# Fitting a nanobody to the helices of a UrcA family protein

How does a binder cover a greasy patch while satisfying the charges around it? That is the problem posed by this helical site on a UrcA family protein from Asticcacaulis. Its nonpolar side chains lie close to acidic and basic ones, and burying a charge without a partner usually costs energy.

All structures and effects described here come from computation, not from experiment.

Target sequence: MSRRLALSALLAFLTPMSAHADTAFNDAVLRYEINMKNVEVQVTGAATQAQLGQDAAACAALKEAIKSYDYALGSLDMAEKAPANPADKPRPTKEQFETARQDIRDKKAMFAPIVEESCNRAKVK

Starting nanobody sequence: QVQLQESGGGLVQAGGSLRLSCVASGRINSNYIMVWFRQAPGKERKFVAAIFRSRTYYAESVKGRFTISRDNAKNTVHLQMNSLKPEDTAVYYCHSFDLLQNQDYWGKGTQVTVSS

Computed backbone of the complex, before any changes:
Amino acid sequence: MSRRLALSALLAFLTPMSAHADTAFNDAVLRYEINMKNVEVQVTGAATQAQLGQDAAACAALKEAIKSYDYALGSLDMAEKAPANPADKPRPTKEQFETARQDIRDKKAMFAPIVEESCNRAKVK
Amino acid sequence: QVQLQESGGGLVQAGGSLRLSCVASGRINSNYIMVWFRQAPGKERKFVAAIFRSRTYYAESVKGRFTISRDNAKNTVHLQMNSLKPEDTAVYYCHSFDLLQNQDYWGKGTQVTVSS
């Protein structure tokens, strides 16, 4: 159920020439989703590069993941502030927005020391 | 699917020690980051310590006093807390993050209270 609903929402964003469905809210949600997907790609890539001993590549990927978390936070802010539009997809509640923000903050806090260690390895070794 | 259960919290006097445990009910392999967070009343949840493969990481406020460790045979993570201070009073949460599946799990938390 949840995976099917998420895929349907993504496909709705990709329909071309639904110009009246392109709202400030829908755009911000799409940007959030893109940035969260990029985090997944960069974190997975960093883990692979670290396992291969490629510390410079792992460091760069982790830094990019942190940037993508920051862009996702900005996108959540834009989505929450967006003016209401009849073409908007269903809006999250205030609690759902804050839960999404807290998840990103927890992940950034978890990754911060890992980024530091990975990037130090890239410099001194 | 991973479920996490913390234990070992309680009341202790300043300067004392406690050992927290987090037992996982699902498979935890080398691609999991295991983390302790804490949340004091009225404050945001904060990172305490993490263990990933052979490496450990600590918040500056707990370095030298807290030790995170992992027992893979028992599927358990521990947080040894020494030299406890009143400012360590919080609900402590176990958290796991699967790097490959990009999935995370949270325990329900265990209360630690440090009296002066």

At the start, binder residues I33, V35, F47 and F97 gather around target M110. Nearby, binder E44, R45, R55 and D104 form salt bridges with target R105, D106, E117 and K107, respectively. Each mutant is made from the running best, initially this starting design, and compared with it.

## D104Y

Binder D104, in CDR3, forms a salt bridge with target K107 but sits near the like charge of target D103. Does D104Y reduce binding? Yes, it is predicted to, so D104 stays.

The tyrosine rests against both target residues, and binder R53 reaches target Q51, but the salt bridge disappears, as does the hydrogen bond from binder N102 to target E40. The charge pair probably outweighs any relief from repulsion.

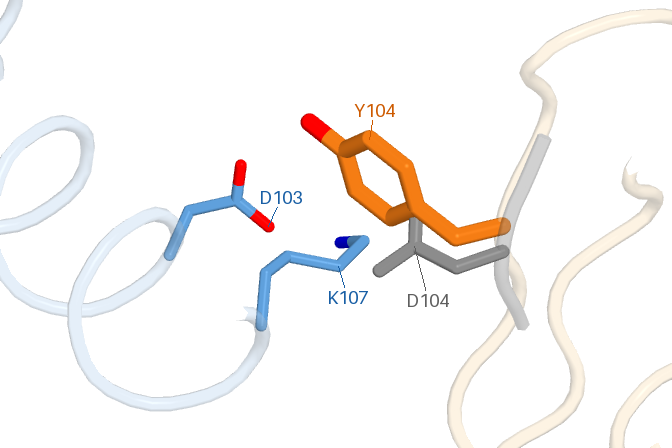
D104Y beside target D103 and K107, with the old side chain gray, the new one orange and target residues blue. In every panel, a dashed line is a polar contact in that particular model; the description keeps to bonds found in a majority of the models.

## I33L

In CDR1, binder I33 touches target M110, F111 and I114. If the budget covers only mutants that improve binding, does I33L qualify? It doesn't; predicted binding goes down.

Leucine keeps target M110 and I114 but loses F111, and binder N102 loses its hydrogen bond to target E40. Since the two side chains are isomers, shape is the likely issue.

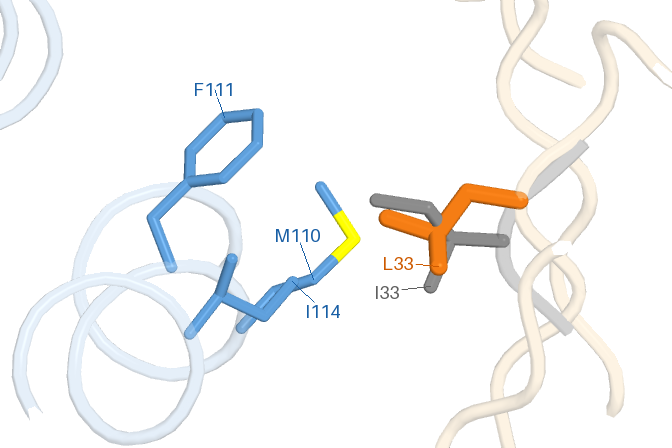
I33L with target M110, F111 and I114.

## S54D, R55G, N102F and D104L

In the binder's CDR2, S54 has no stable contact and R55 pairs with target E117. In CDR3, N102 hydrogen-bonds to target E40 and D104 pairs with target K107. Would you expect these four mutations to loosen the binder's hold? Yes, the modelled hold loosens greatly.

Binder D54 and G55 make no lasting contact, L104 only grazes target D103 and K107, and F97 loses K107. Binder F102 meets target V39, E40 and V43. The lost salt bridges are plausible causes, but no mutation is isolated here.

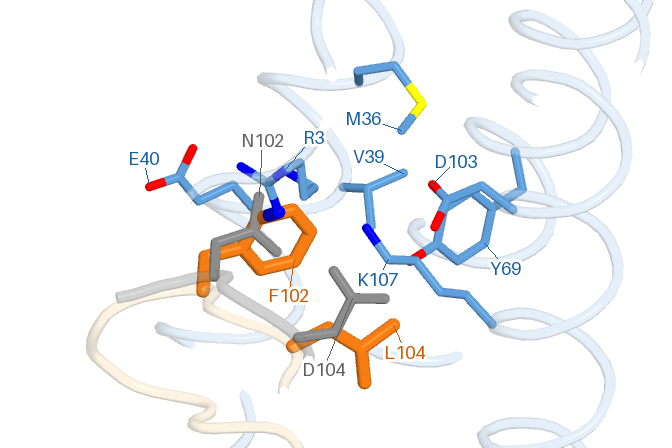
N102F and D104L with target residues including V39, E40, D103 and K107.

## V35I

Binder V35, in CDR1, sits against target M110. Does V35I reduce binding? Yes, predicted binding falls sharply.

Isoleucine still touches target M110, but binder R55 no longer lies snugly against target E117, and binder L99 loses target F111. There may be too little room for an extra carbon, so that the disturbance spreads across the interface.

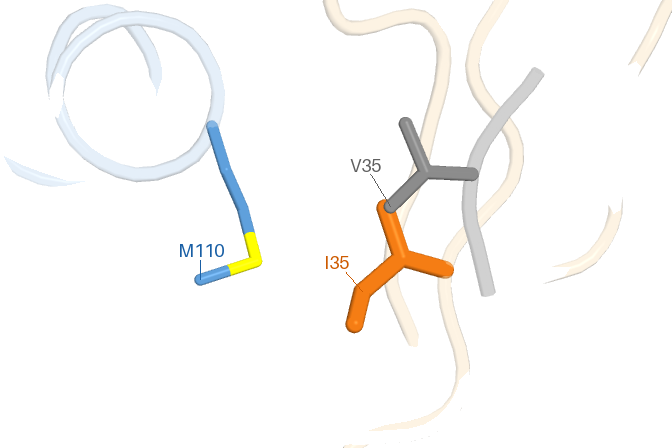
V35I next to target M110.

## N102F

Binder N102 lies against target E40 and hydrogen-bonds to it. Does N102F alone earn a place in a budget reserved for better binders? It does; predicted binding goes up, and this mutant becomes the running best.

The ring gives up the hydrogen bond but spans target V39, E40 and V43. Covering the valines and the glutamate's carbon stem probably more than repays that loss. The earlier four-mutation decline therefore seems to stem from the accompanying changes.

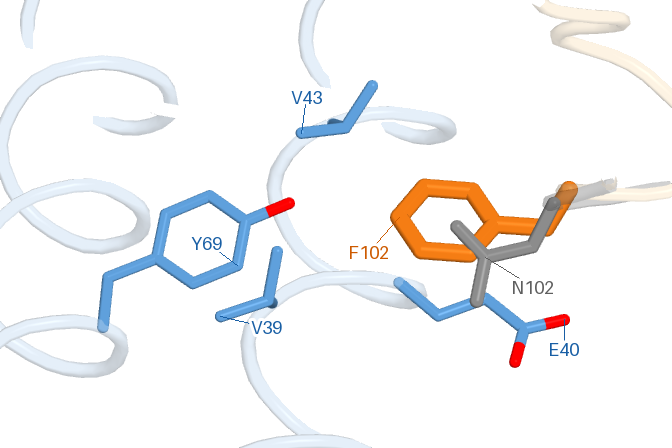
N102F with target V39, E40, V43 and Y69.

## I33L alongside F102

In the running best, binder I33 contacts target M110 and I114. Would you expect I33L to loosen the hold in this setting? Yes, it loosens in the prediction.

Leucine touches the same residues, and binder F37 even gains target M110, so the contacts do not explain the decline. Seeing it in both backgrounds suggests a preference for isoleucine's branching.

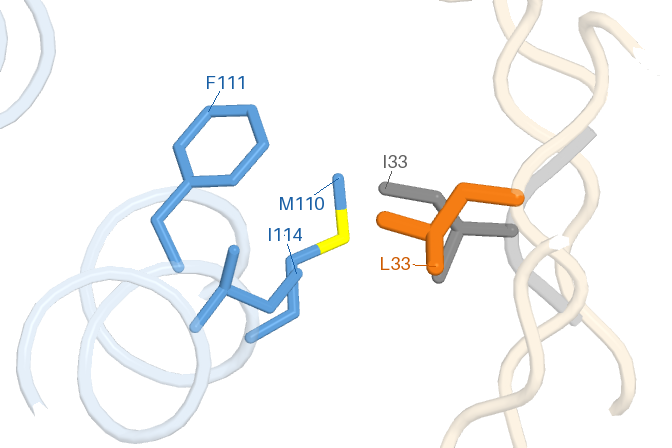
I33L among target M110, F111 and I114.

## R55Y

Binder R55 forms a salt bridge with target E117, close to the positive charge of target R121. Does R55Y reduce binding? Yes, computed binding is weaker.

Tyrosine leans on target E117 without pairing charges. Binder L100 gains target A47 and Q51, while binder W106 loses target D106. A rigid, neutral ring probably suits this charged edge less well than flexible arginine.

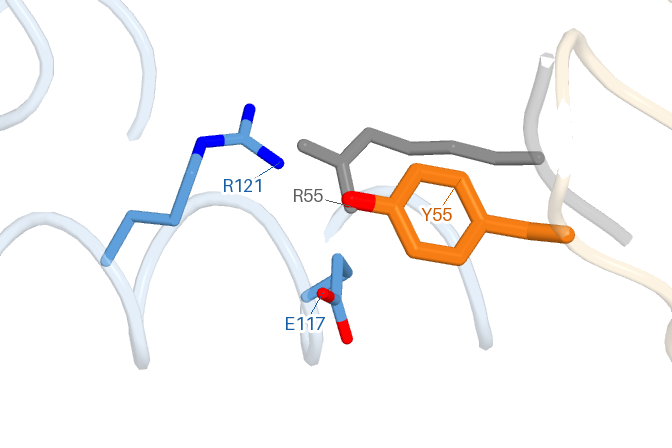
R55Y beside target E117 and R121.

## Y57V

Binder Y57, in CDR2, covers target P113, I114 and E117 and hydrogen-bonds to the glutamate. If only improvements are worth making, does Y57V qualify? It doesn't; binding is predicted to drop.

Valine reaches only target P113, and the binder shifts. Binder F52 moves onto target P113, I114 and E117, but binder E44 loses its salt bridge with target R105. The neighbouring ring apparently cannot make up for the tyrosine.

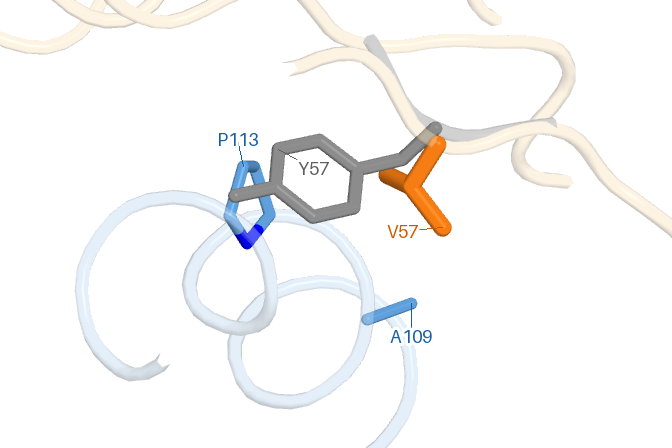
Y57V near target A109 and P113, with the old binder laid onto the new pose.

## I33W, Y57Q, H95E and F102Y

Binder I33 and Y57 cover the target stretch from M110 to E117, binder H95 in CDR3 skims target K107 and M110, and binder F102 covers target V39, E40 and V43. Would you expect these mutations together to loosen the hold? Yes, the predicted hold is far weaker.

The binder can no longer be placed reliably, so its new contacts are unknown. Crowding by tryptophan or an unpaired glutamate could contribute, but neither is established.

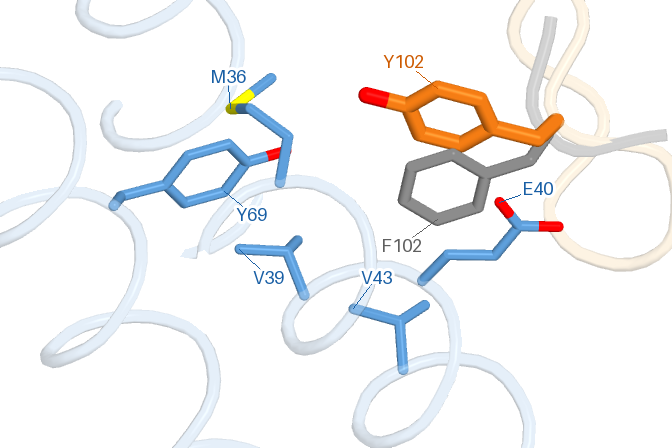
F102Y near target V39, E40 and V43, with the mutant laid onto the earlier design's pose.

## R55W

Binder R55 both rests on target E117 and pairs with its charge. Does R55W reduce binding? Yes, and the predicted loss is large.

Tryptophan touches and hydrogen-bonds to target E117, while binder Y57 loses its own hydrogen bond to that residue. The bulky ring may disturb a useful neighbour as well as removing the salt bridge.

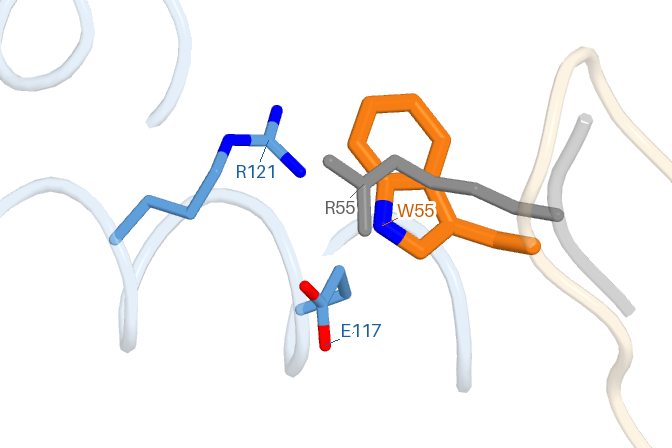
R55W with target E117 and R121.

## R55F

Phenylalanine offers a wholly nonpolar ring in place of binder R55, the partner of target E117. On a budget for improvements only, does R55F make the cut? It doesn't; modelled binding goes down.

The ring hardly reaches target E117, and binder Y57 again loses its hydrogen bond. All three aromatic replacements fare worse than arginine, which suggests that rings fit this polar spot poorly.

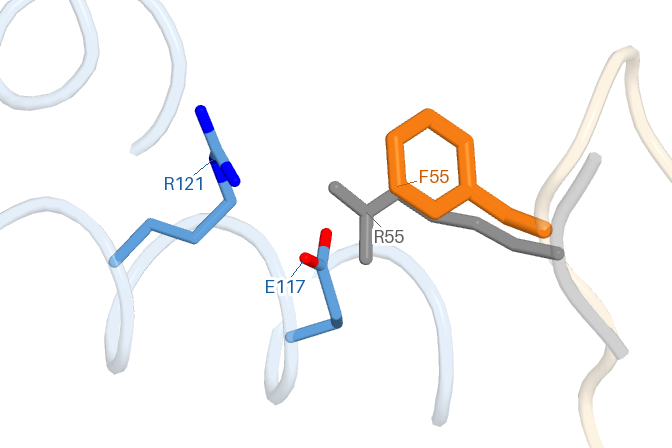
R55F near target E117 and R121.

## F102L

Binder F102 lies across target V39, E40 and V43. Would you expect F102L to loosen the hold? Yes, the computed hold loosens.

Leucine retains target E40 and V43 but falls short of V39. Being hydrophobic is apparently only part of the job, and the ring's breadth probably matters too.

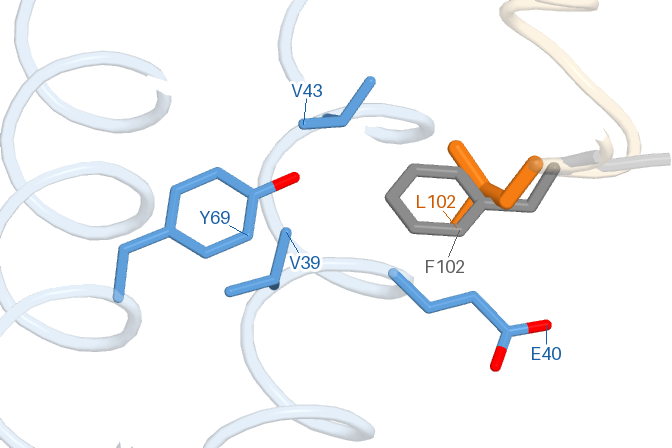
F102L with target V39, E40, V43 and Y69.

## Y57L

Binder Y57 spans target P113, I114 and E117, with a hydrogen bond to E117. Does Y57L reduce binding? Yes, it is predicted to reduce it greatly.

Like valine, leucine keeps only target P113. Binder F47 also loses target M110, although binder L100 gains target A47. Both aliphatic replacements lack tyrosine's reach and hydroxyl group, a likely reason for their decline.

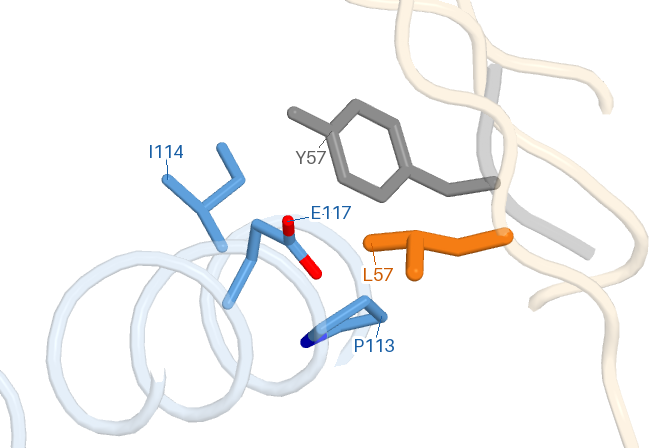
Y57L beside target P113, I114 and E117.

## R53D, R55G, L100G and Q103T

In the binder's CDR2, R53 brushes target Q51 and R55 pairs with target E117. Its CDR3 residues L100 and Q103 have no regular partners. Is this combination worth funding if binding must improve? It isn't; predicted binding declines.

None of the new residues holds a stable contact. Losing the salt bridge may contribute, as may floppier loops from the glycines, but these effects cannot be separated.

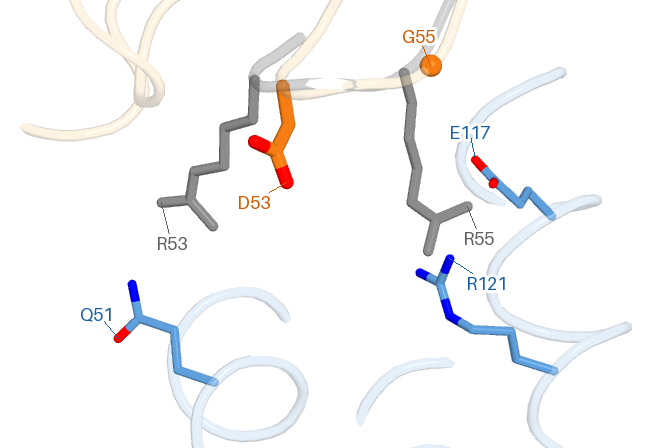
R55G and R53D with target Q51, E117 and R121.

## R53N, R55N, Y57A and F102Y

Binder R53 grazes target Q51, binder R55 and Y57 both engage target E117, and binder F102 covers target V39, E40 and V43. Would you expect these four mutations to loosen the hold? Yes, it is predicted to loosen.

The binder shifts, and both new asparagines hydrogen-bond to target E117. Binder A57 makes only glancing contact, and Y102 meets target E40, V43 and T44. Binder E44 and R45 lose their salt bridges, a cost the new hydrogen bonds may not cover.

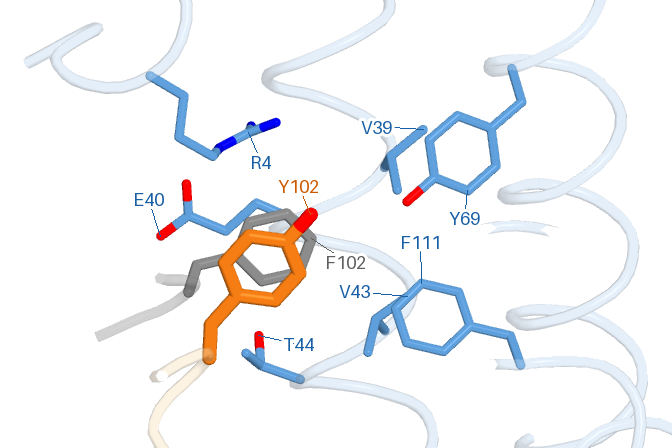
F102Y with target residues including V39, E40, V43 and T44.

## N31D, M34H, R55S and L99I

Binder N31 and M34, in CDR1, have no steady partners. Binder R55 pairs with target E117, and binder L99, in CDR3, only skims target V43 and T44. Do these mutations reduce binding? No, they increase predicted binding, and all four join N102F in the running best.

Binder I99 settles against target V43 and A47. Binder D31 brushes target Q51, S55 scarcely meets target E117, and H34 has no lasting contact. Binder D104 sits less closely against target K107 but keeps the salt bridge. Better nonpolar contact at position 99 may help, and serine may avoid repulsion from target R121 without a ring's bulk, but no single mutation can take the credit.

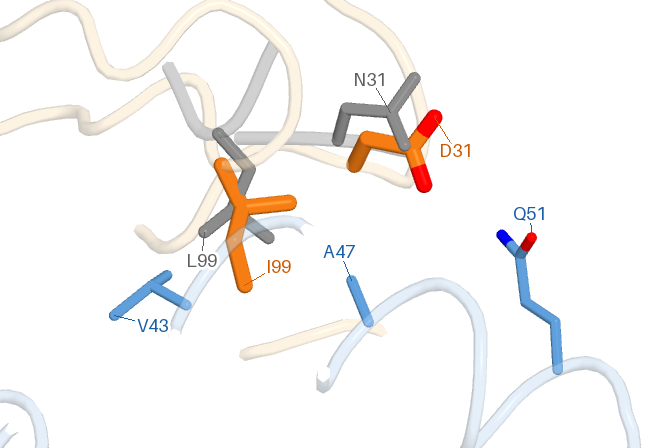
L99I and N31D with target V43, A47 and Q51.

## F52L

Binder F52, in CDR2, lightly touches target I114. With budget only for gains, does F52L qualify? It doesn't; predicted binding is about flat, so F52 stays.

Leucine makes the same faint contact, suggesting that the ring contributes little in this pose.

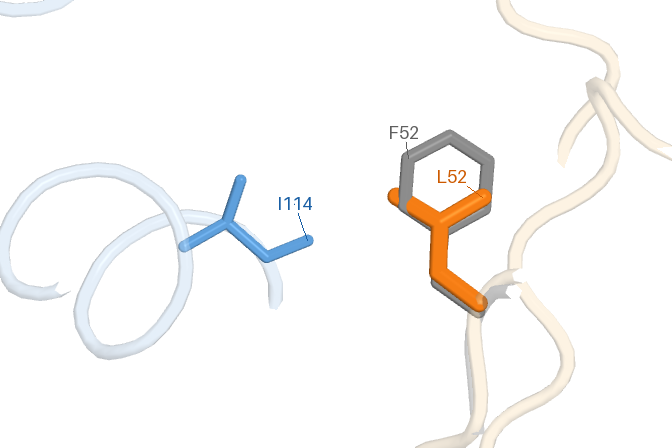
F52L next to target I114.

## I33W, F52M, F97E and L100S

Binder I33 contacts target M110 and I114, and binder F97, in CDR3, covers target K107, M110 and F111. Binder F52 grazes target I114, as binder L100 does target T44 and A47. Would you expect this set to loosen the hold? Yes, the modelled hold becomes far looser.

The binder adopts a different pose. Its W33 meets target V43, F111 and I114, its M52 meets target T44 and A47, and its S100 skims target E40. Binder E97 forms a salt bridge with target K107 but loses F111. Added bulk and charge in the nonpolar centre probably upset the fit, though neither is tested alone.

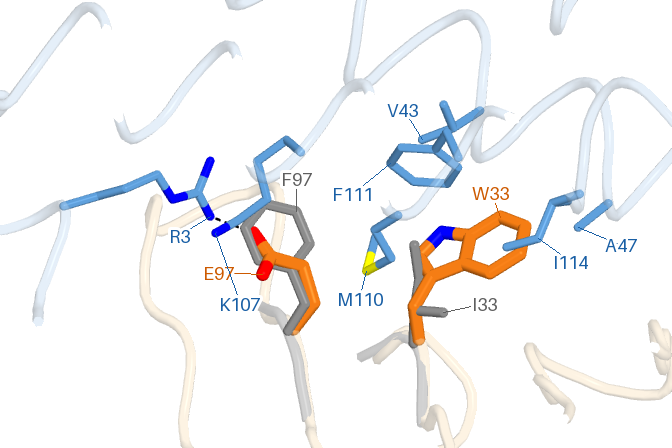
I33W and F97E near target V43, K107, M110, F111 and I114, with the old binder laid onto the new pose.

## What this target wants from a binder

The overall best design carries N31D, M34H, R55S, L99I and N102F. It is predicted to bind far better than the start, and its interface is modelled with confidence.

Final nanobody sequence: QVQLQESGGGLVQAGGSLRLSCVASGRINSDYIHVWFRQAPGKERKFVAAIFRSSTYYAESVKGRFTISRDNAKNTVHLQMNSLKPEDTAVYYCHSFDILQFQDYWGKGTQVTVSS

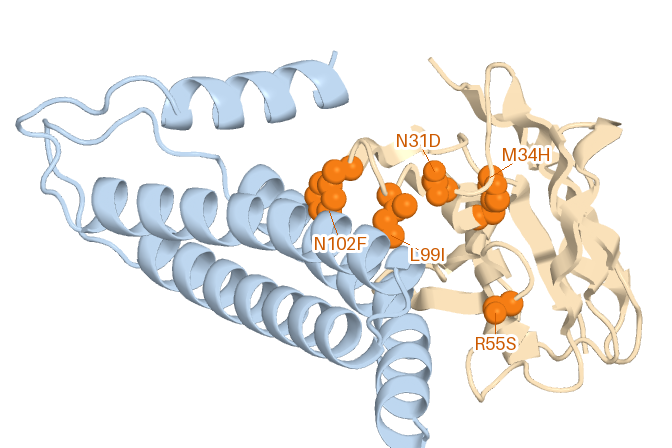
The whole final complex, with the target pale blue, the binder pale orange and side chains that differ from the start as orange spheres.

The predictions favor a closely fitted nonpolar centre, with binder I33, V35, F47 and F97 around target M110. They also favor covering the patch around target V43, where phenylalanine at binder position 102 outdoes asparagine and leucine. Binder I99 adjoins it, though its separate benefit is untested. At binder position 57, they favor tyrosine, which spans target P113 and I114 and hydrogen-bonds to E117.

Around this centre, the favored design keeps binder E44, R45 and D104 paired with target R105, D106 and K107. Binder position 52 tolerates leucine, and position 55 can take serine, at least alongside its companion mutations. The predictions argue against aromatic rings at binder position 55, leucine at 33, extra bulk at 35, shorter aliphatic side chains at 57 and removing the charge at 104.